# Nanobody substitutions against a flavodoxin-like domain

A helical phenylalanine lies amid the site this nanobody covers on its target, a flavodoxin-like domain-containing protein from Bacillota. All structures and binding effects here come from computation, not measurement.

Target: MIGIVYSSKTGNTQSLANSLNFMESKYCVSVEDAKDLEPVDLLCIGFWCDKGDCDDQMKQYLSTLRNQNVFLFGTAGFGKSKEYFEMILKNVQSHLDASNCVKGTWMCQGKMPLAIRAKFESNPEMLKNFDEALKHPNDKDVNSLIKSVNEVL

Starting nanobody: QVQLVETGGGLVQAGGSLRLSCVASGGTESILNLGWFRQAPGKERDFVAGITIKDGFTYYQDSVKGRFTISRDNAKNTVYLQMNSLKPEDTAVYYCKAVDKRSPSSPETRYVWGRGTLVTVSS

This is the structural model for those sequences.
Amino acid sequence: MIGIVYSSKTGNTQSLANSLNFMESKYCVSVEDAKDLEPVDLLCIGFWCDKGDCDDQMKQYLSTLRNQNVFLFGTAGFGKSKEYFEMILKNVQSHLDASNCVKGTWMCQGKMPLAIRAKFESNPEMLKNFDEALKHPNDKDVNSLIKSVNEVL
Amino acid sequence: QVQLVETGGGLVQAGGSLRLSCVASGGTESILNLGWFRQAPGKERDFVAGITIKDGFTYYQDSVKGRFTISRDNAKNTVYLQMNSLKPEDTAVYYCKAVDKRSPSSPETRYVWGRGTLVTVSS
């Protein structure tokens, strides 16, 4: 039995969390509502990338966890390289006490608001990354996430 | 209250096809996901396929991927499970499931189940 706690800014991570919730979780809640939750065999924690890390509310939540098996999943608007995702995941994991066990990690790109596209018009590589990220999350991402979670259950 | 009704079950030869339908009614605007589980005699219920309502993402248990297709009719709050290349191990009662979230700000999620439809695949 899994539990799901997520933080989401523009809906990317929430959409992934909702897909996982179909797998019959004990709870699926936003991090701001994550109080007095029942113990679970695997806690799936969803974040969005905020300047190379998770957001401050998620950092605080992660710091409270003890003796918990954890699966981390996240979305990022910039970049898609393995090195970039691994850097983010390392930073996010650093907020967990050593008593916790990270059973797996997963990331994909996430669409950014169209309103900010103009900020990247002078940088062709960033525009390309912005436009590629518009296709995410997608069916392949969702199936990959579900498979990755099932592999560590 | 959300209610789910499955139809389309029956007896079919191995290698054959069936199409299951699930009609959702009764306050369906709060449904996040619809999909299918199945339960073989003496076994626990097992995930088959699902679809998100907002984004239309489809996802499958590995054992049915490529053989089963989930789809929906947005206008009718109906999901379908097209089952091709059926095998005797697909024999089960198939249940429609909805994930219903009453309020966007509420932490409470409600799981709604249909009564099931029997699929029997003979050798």
């Amino acid at each position: 039995m899994i539990g799901i706690v997520y933080s989401s800014k523009t809906g990317n991570t929430q959409s992934l969390a909702n897909s996982l919730n179909f797998m019959e979780s004990k709870y699926c809640v936003s991090v701001e509502d994550a109080k007095d939750l029942e113990p679970v065999d695997l806690l799936c924690i969803g974040f969005w990338c905020d300047k190379g890390d998770c957001d401050d509310q998620m950092k605080q939540y992660l710091s409270t966890l003890r003796n918990q098996n954890v699966f981390l999943f996240g979305t990022a608007g910039f970049g898609k390289s393995k090195e970039y995702f691994e850097m983010i995941l390392k930073n996010v994991q650093s907020h967990l006490d050593a008593s916790n066990c990270v059973k797996g990690t997963w990331m994909c790109q996430g669409k950014m608001p169209l309103a900010i596209r103009a900020k990247f018009e002078s940088n062709p590589e960033m525009l390309k990354n912005f436009d590629e990220a518009l296709k995410h999350p997608n069916d392949k991402d969702v199936n990959s996430l579900i498979k990755s979670v099932n592999e560590v259950l | 209250q959300v209610q789910l009704v499955e139809t389309g079950g029956g007896l079919v030869q191995a290698g054959g096809s069936l199409r299951l339908s699930c009609v959702a009614s009764g306050g369906t605007e709060s449904i996040l996901n619809l999909g299918w589980f199945r339960q073989a005699p003496g076994k626990e219920r097992d995930f088959v396929a699902g679809i998100t309502i907002k984004d239309g993402f489809t996802y499958y248990q590995d054992s049915v991927k490529g053989r089963f297709t989930i789809s929906r009719d947005n206008a009718k709050n109906t999901v379908y499970l097209q089952m091709n290349s059926l095998k005797p191990e697909d024999t089960a009662v198939y249940y429609c499931k909805a994930v219903d979230k009453r309020s966007p700000s509420s932490p409470e999620t409600r799981y709604v189940w249909g009564r099931g439809t029997l699929v029997t695949v003979s050798s």

Numbering runs sequentially along each chain rather than by an antibody scheme. The phenylalanine is target Phe22, surrounded by binder Asn33, Phe37, Phe47, Tyr59, Lys97 and Val99. CDR2 lies against the target helices bearing Ser15 and Val142, while CDR3 reaches the strand around Val29. The starting nanobody is the first baseline.

## V99Y

V99Y, placed in the baseline, shifts predicted binding sharply for the worse. Val99 in CDR3 packs against target Phe22, and with tyrosine no reliable pose emerges. The larger ring may not fit beside the target's own.

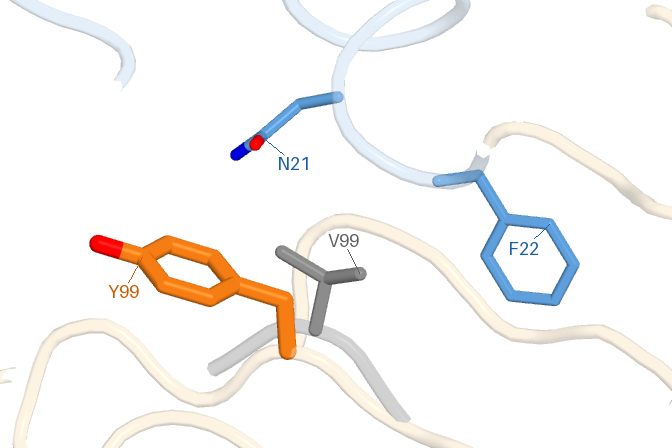
V99Y laid onto the baseline pose near target Asn21 and Phe22, with the old side chain gray, the new one orange and target residues blue. These views use one predicted model apiece and draw its polar contacts as dashes; some don't hold up in repeat predictions, and the text doesn't count them.

## G35D

If G35D is applied, binding is expected to drop steeply. Gly35 in CDR1 only grazes target Phe22, and the variant has no dependable pose. Aspartate probably adds bulk and a poorly solvated charge next to the ring.

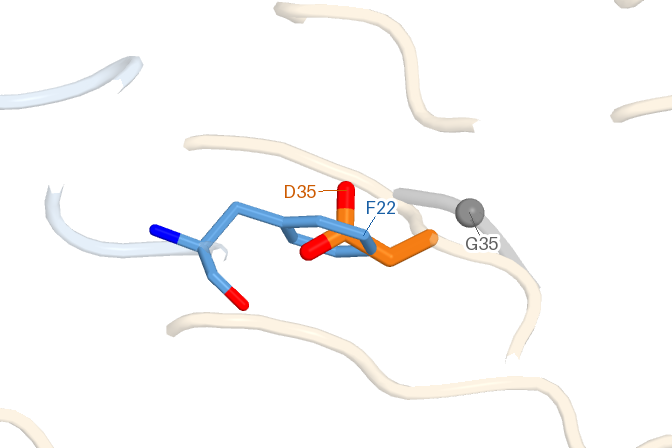
G35D laid onto the baseline pose beside target Phe22.

## G50R, F57T and V99I

Versus the baseline, the G50R, F57T and V99I combination is predicted to bind far worse. Binder Gly50 and Val99 border target Phe22, while Phe57 in CDR2 rests on target Pro137, Asn138 and Val142. The new arrangement is uncertain. Crowding of Phe22 and lost aromatic packing are both plausible, but no substitution can be singled out.

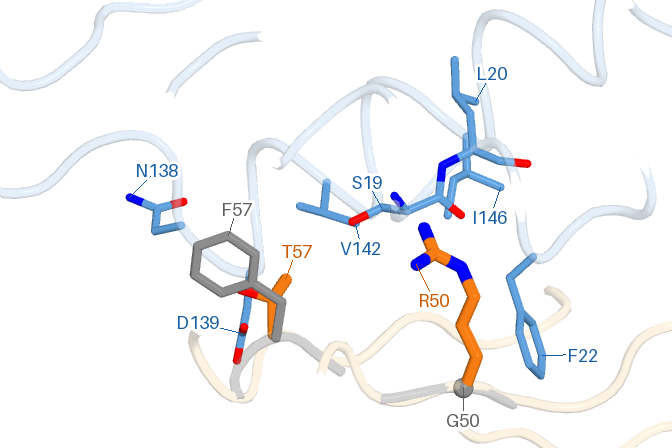
F57T and G50R laid onto the baseline pose near target Ser19, Phe22, Asn138 and Val142.

## K97E

In simulations of the complex, the K97E variant binds much less favorably than the baseline. Lys97 in CDR3 packs on target Phe22 and hydrogen-bonds to its backbone. Glutamate cannot donate that bond and may be repelled by target Glu24, although no trustworthy pose confirms this.

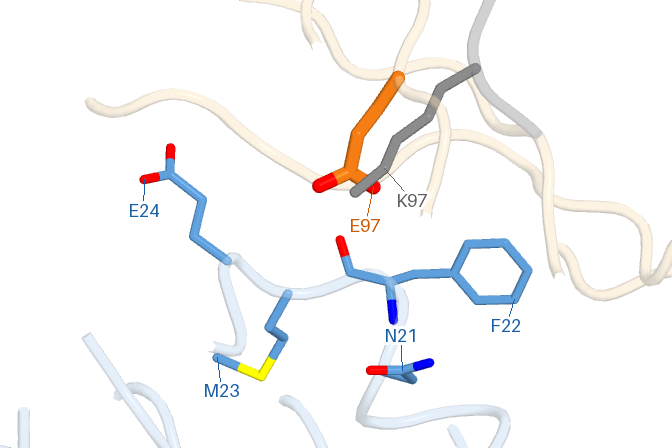
K97E with target Asn21, Phe22, Met23 and Glu24.

## L32Q, F57I and Y111N

Together, L32Q, F57I and Y111N weaken predicted binding. In the baseline, Leu32 brushes target Asn18, Phe57 covers the patch around target Val142, and Tyr111 hydrogen-bonds to target Asn21 and Ser25. Asparagine may be too short to replace that tyrosine, but the pose is unresolved and the substitutions' effects are inseparable.

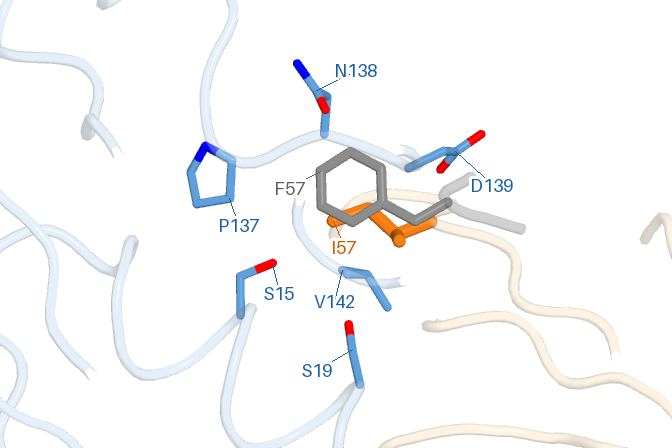
F57I near target Pro137, Asn138 and Val142.

## G35R

With G35R, the binder's computed affinity falls sharply. The glycine's light touch on target Phe22 again gives way to an unsettled pose. Since both charges fare badly here, the likely problem is lack of room or burial of any charge.

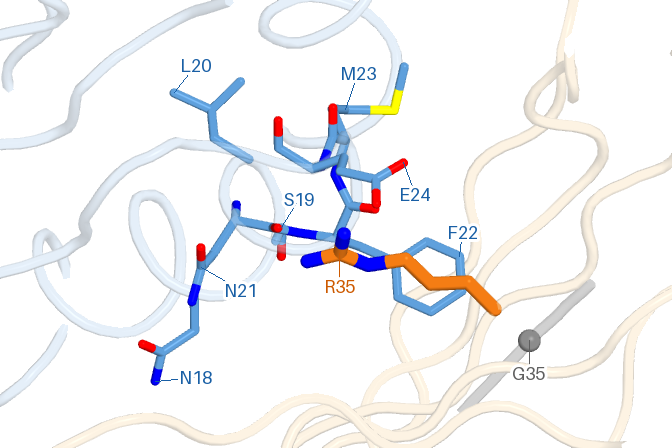
G35R laid onto the baseline pose near target Asn21, Phe22 and Met23.

## N33H

N33H leaves predicted binding about where it was. Asn33 in CDR1 hydrogen-bonds to the backbone of target Asn18, whereas histidine bonds to that of Asn21, packs on that residue and keeps the Phe22 contact. Binder Thr52 gains packing on Phe22 as binder Phe37 loses it. These trades appear to cancel, and the baseline stays.

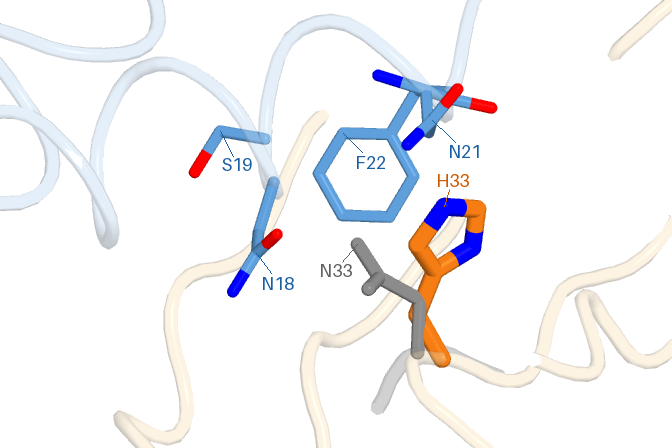
N33H with target Asn18, Asn21 and Phe22.

## T58I

If T58I is applied, binding is predicted to go up. Both residues at this CDR2 position hydrogen-bond through their backbone to target Asp139 and Asn143, so local contacts do not explain the gain. Farther away, binder Lys101 adds a hydrogen bond to the backbone of target Cys28. T58I enters the baseline.

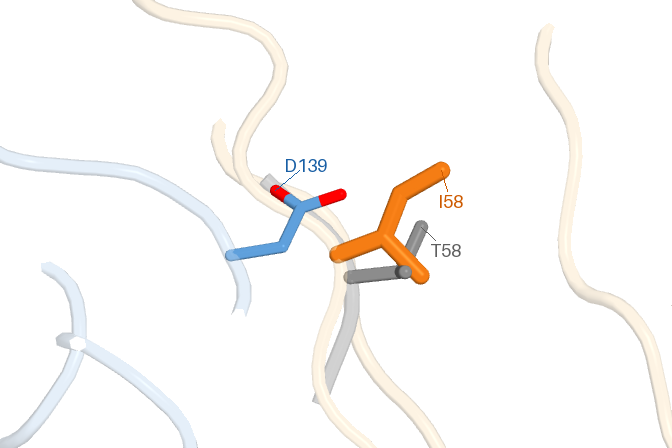
T58I beside target Asp139.

## L32I

Versus the new baseline, L32I binds worse in the model. Isoleucine packs on target Asn18, which leucine barely reaches, but framework Phe47 loses contact with target Met23. Branching closer to the backbone may nudge CDR1 and alter how the binder sits.

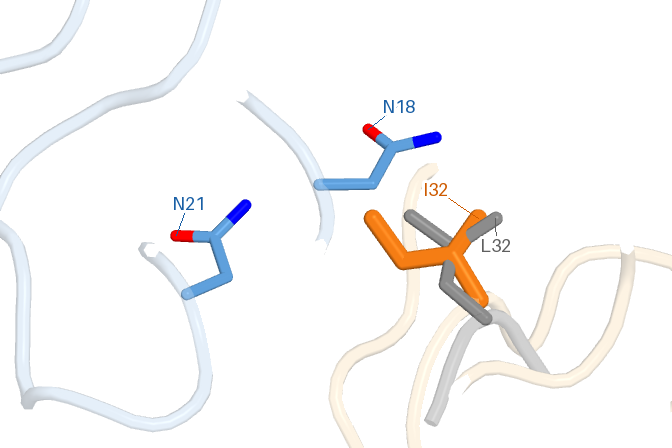
L32I near target Asn18 and Asn21.

## G50E

In simulations, the G50E variant binds far less favorably than the baseline. Glutamate presses on target Phe22, which this CDR2 glycine only skims. Binder Tyr59 loses Phe22, Phe47 loses target Met23, and the Ile58 backbone loses its bond to target Asn143. The added side chain seems to wedge the surfaces apart.

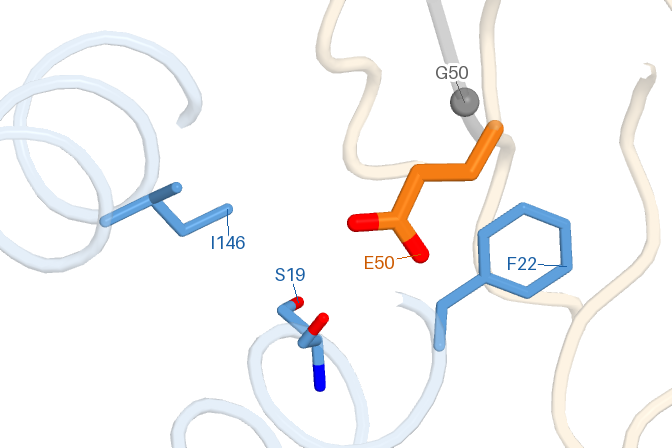
G50E with target Ser19, Phe22 and Ile146.

## T52R

T52R greatly weakens predicted binding. Thr52 in CDR2 sits against target Ser19, and arginine leaves the complex without a credible pose. A long, charged side chain probably cannot fit so close to the helix.

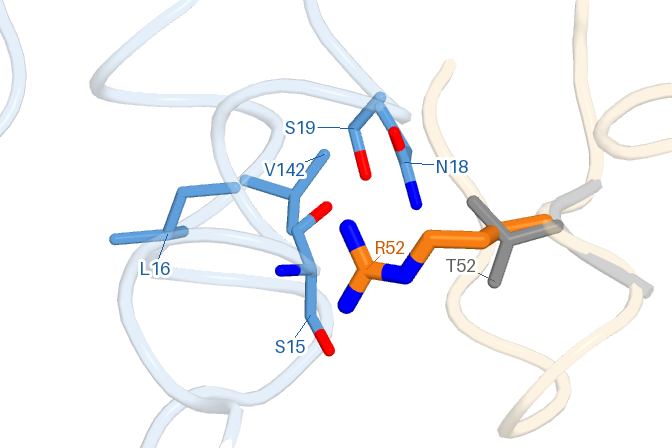
T52R laid onto the baseline pose near target Ser15, Asn18 and Ser19.

## E108Y

With E108Y, computed affinity rises. Glu108 in CDR3 has no lasting target contact, whereas tyrosine packs on target Lys26, Tyr27 and Glu38. The ring likely helps by adding contact surface and removing a negative charge near Glu38. Binder Thr109 also gains a hydrogen bond to target Ser25, although some packing elsewhere is lost, including framework contacts with target Phe22 and Met23. E108Y joins T58I in the baseline.

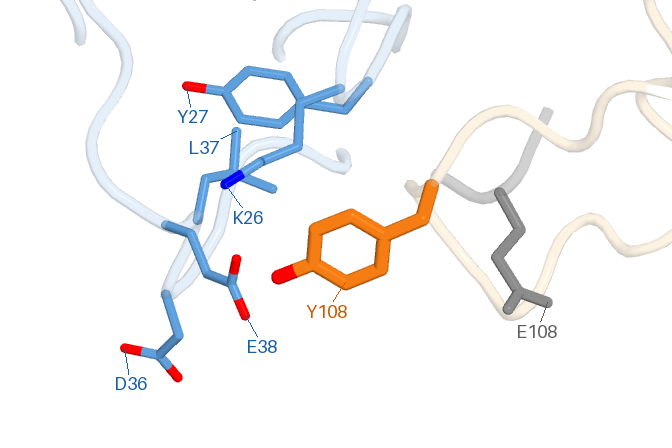
E108Y with target Lys26, Tyr27 and Glu38.

## N33T, F57L and T109L

N33T, F57L and T109L, placed in the baseline, shift predicted binding strongly for the better. Thr33 keeps target Phe22 but gives up the bond to Asn18. Leu57 trades target Pro137 for Ser15 while retaining Asn138 and Val142. Leu109 loses threonine's hydrogen bond to target Ser25, keeps the backbone pairing with Lys26, and packs from Ser25 through Cys28.

Elsewhere, binder Lys54 hydrogen-bonds to target Gln14, and framework Asp62 forms a salt bridge with target Lys147. Broader nonpolar contact along the strand may contribute, but no substitution is isolated. All three carry forward.

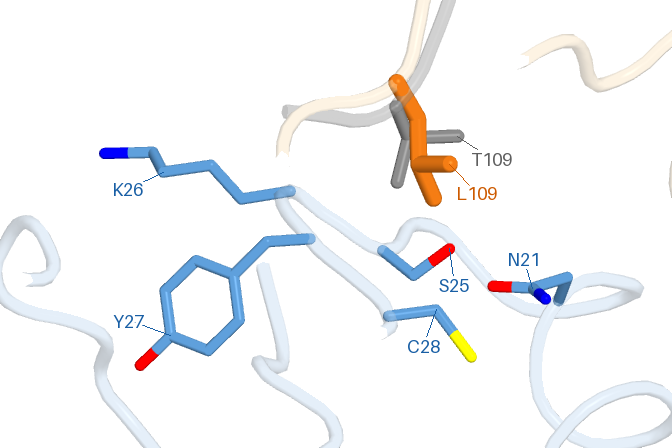
T109L along target Ser25, Lys26, Tyr27 and Cys28.

## L109F

If L109F is applied, binding is expected to fall steeply. Phenylalanine keeps target Tyr27 and Cys28 and reaches Asn21, but loses Ser25 and Lys26, including the backbone pairing. The bond from binder Lys54 to target Gln14 also disappears. The rigid ring probably pushes CDR3 off the strand edge that both threonine and leucine can pair with.

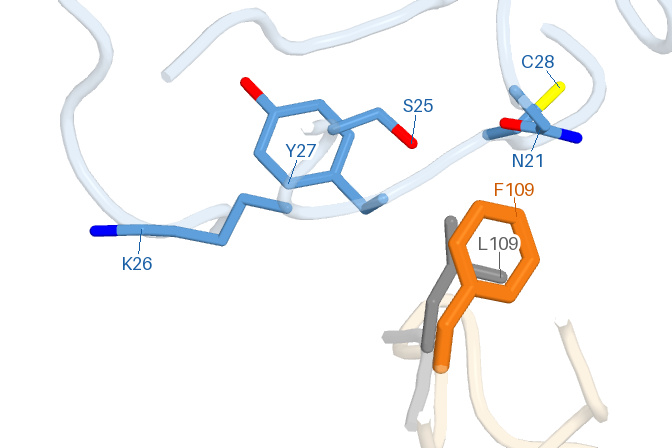
L109F with target Asn21, Ser25, Lys26, Tyr27 and Cys28.

## I58D

Versus the baseline, I58D is predicted to bind worse. The backbone hydrogen bond to target Asp139 fades to a glancing contact, plausibly because the aspartates repel. Binder Thr52 also loses target Phe22, and a new salt bridge between binder Lys97 and target Glu24 does not compensate.

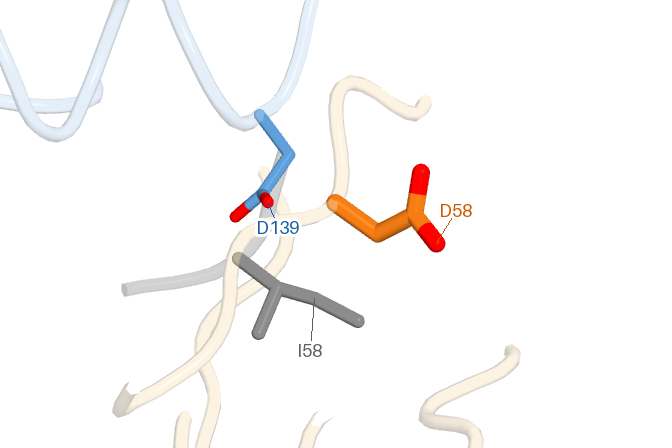
I58D beside target Asp139.

## What the target wants

The best design carries N33T, F57L, T58I, E108Y and T109L. It has a confidently modelled interface and is predicted to bind far better than the starting nanobody.

Final nanobody: QVQLVETGGGLVQAGGSLRLSCVASGGTESILTLGWFRQAPGKERDFVAGITIKDGLIYYQDSVKGRFTISRDNAKNTVYLQMNSLKPEDTAVYYCKAVDKRSPSSPYLRYVWGRGTLVTVSS

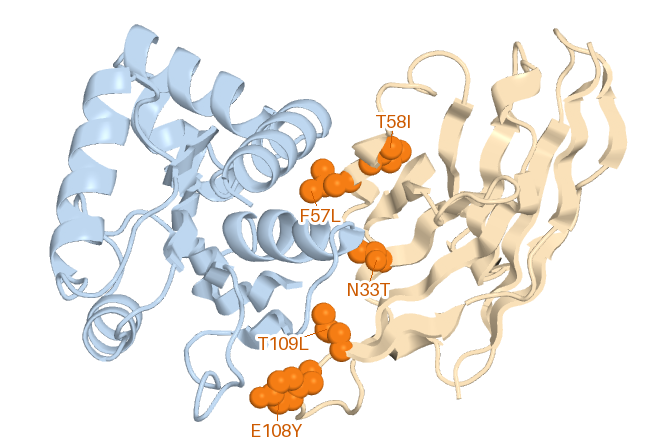
The final complex, with the target pale blue, the binder pale orange and side chains that differ from the start as orange spheres.

Around target Phe22, the predictions favor compact binder residues at 33 and 52, aromatic packing from Phe47 and Tyr59, and glycine at 35 and 50. Along the target helices, they favor uncharged isoleucine at binder position 58, with its backbone bonded to Asp139. The best design also places Leu57 against target Val142, with polar links from binder Lys54, Asp55 and Asp62 to target Gln14, Ser15 and Lys147, respectively.

Along the target strand, the predictions favor an aromatic residue at binder position 108 and a side chain at 109, such as leucine, that preserves backbone pairing with target Lys26. Binder Pro107 and Tyr111 flank this stretch, bonding to the backbones of target Cys28 and Ser25.

The changes to avoid in the binder, by these predictions, are charged side chains at 35, 50 and 52, acids at 58 and 97, large rings at 99 and 109, and isoleucine at 32.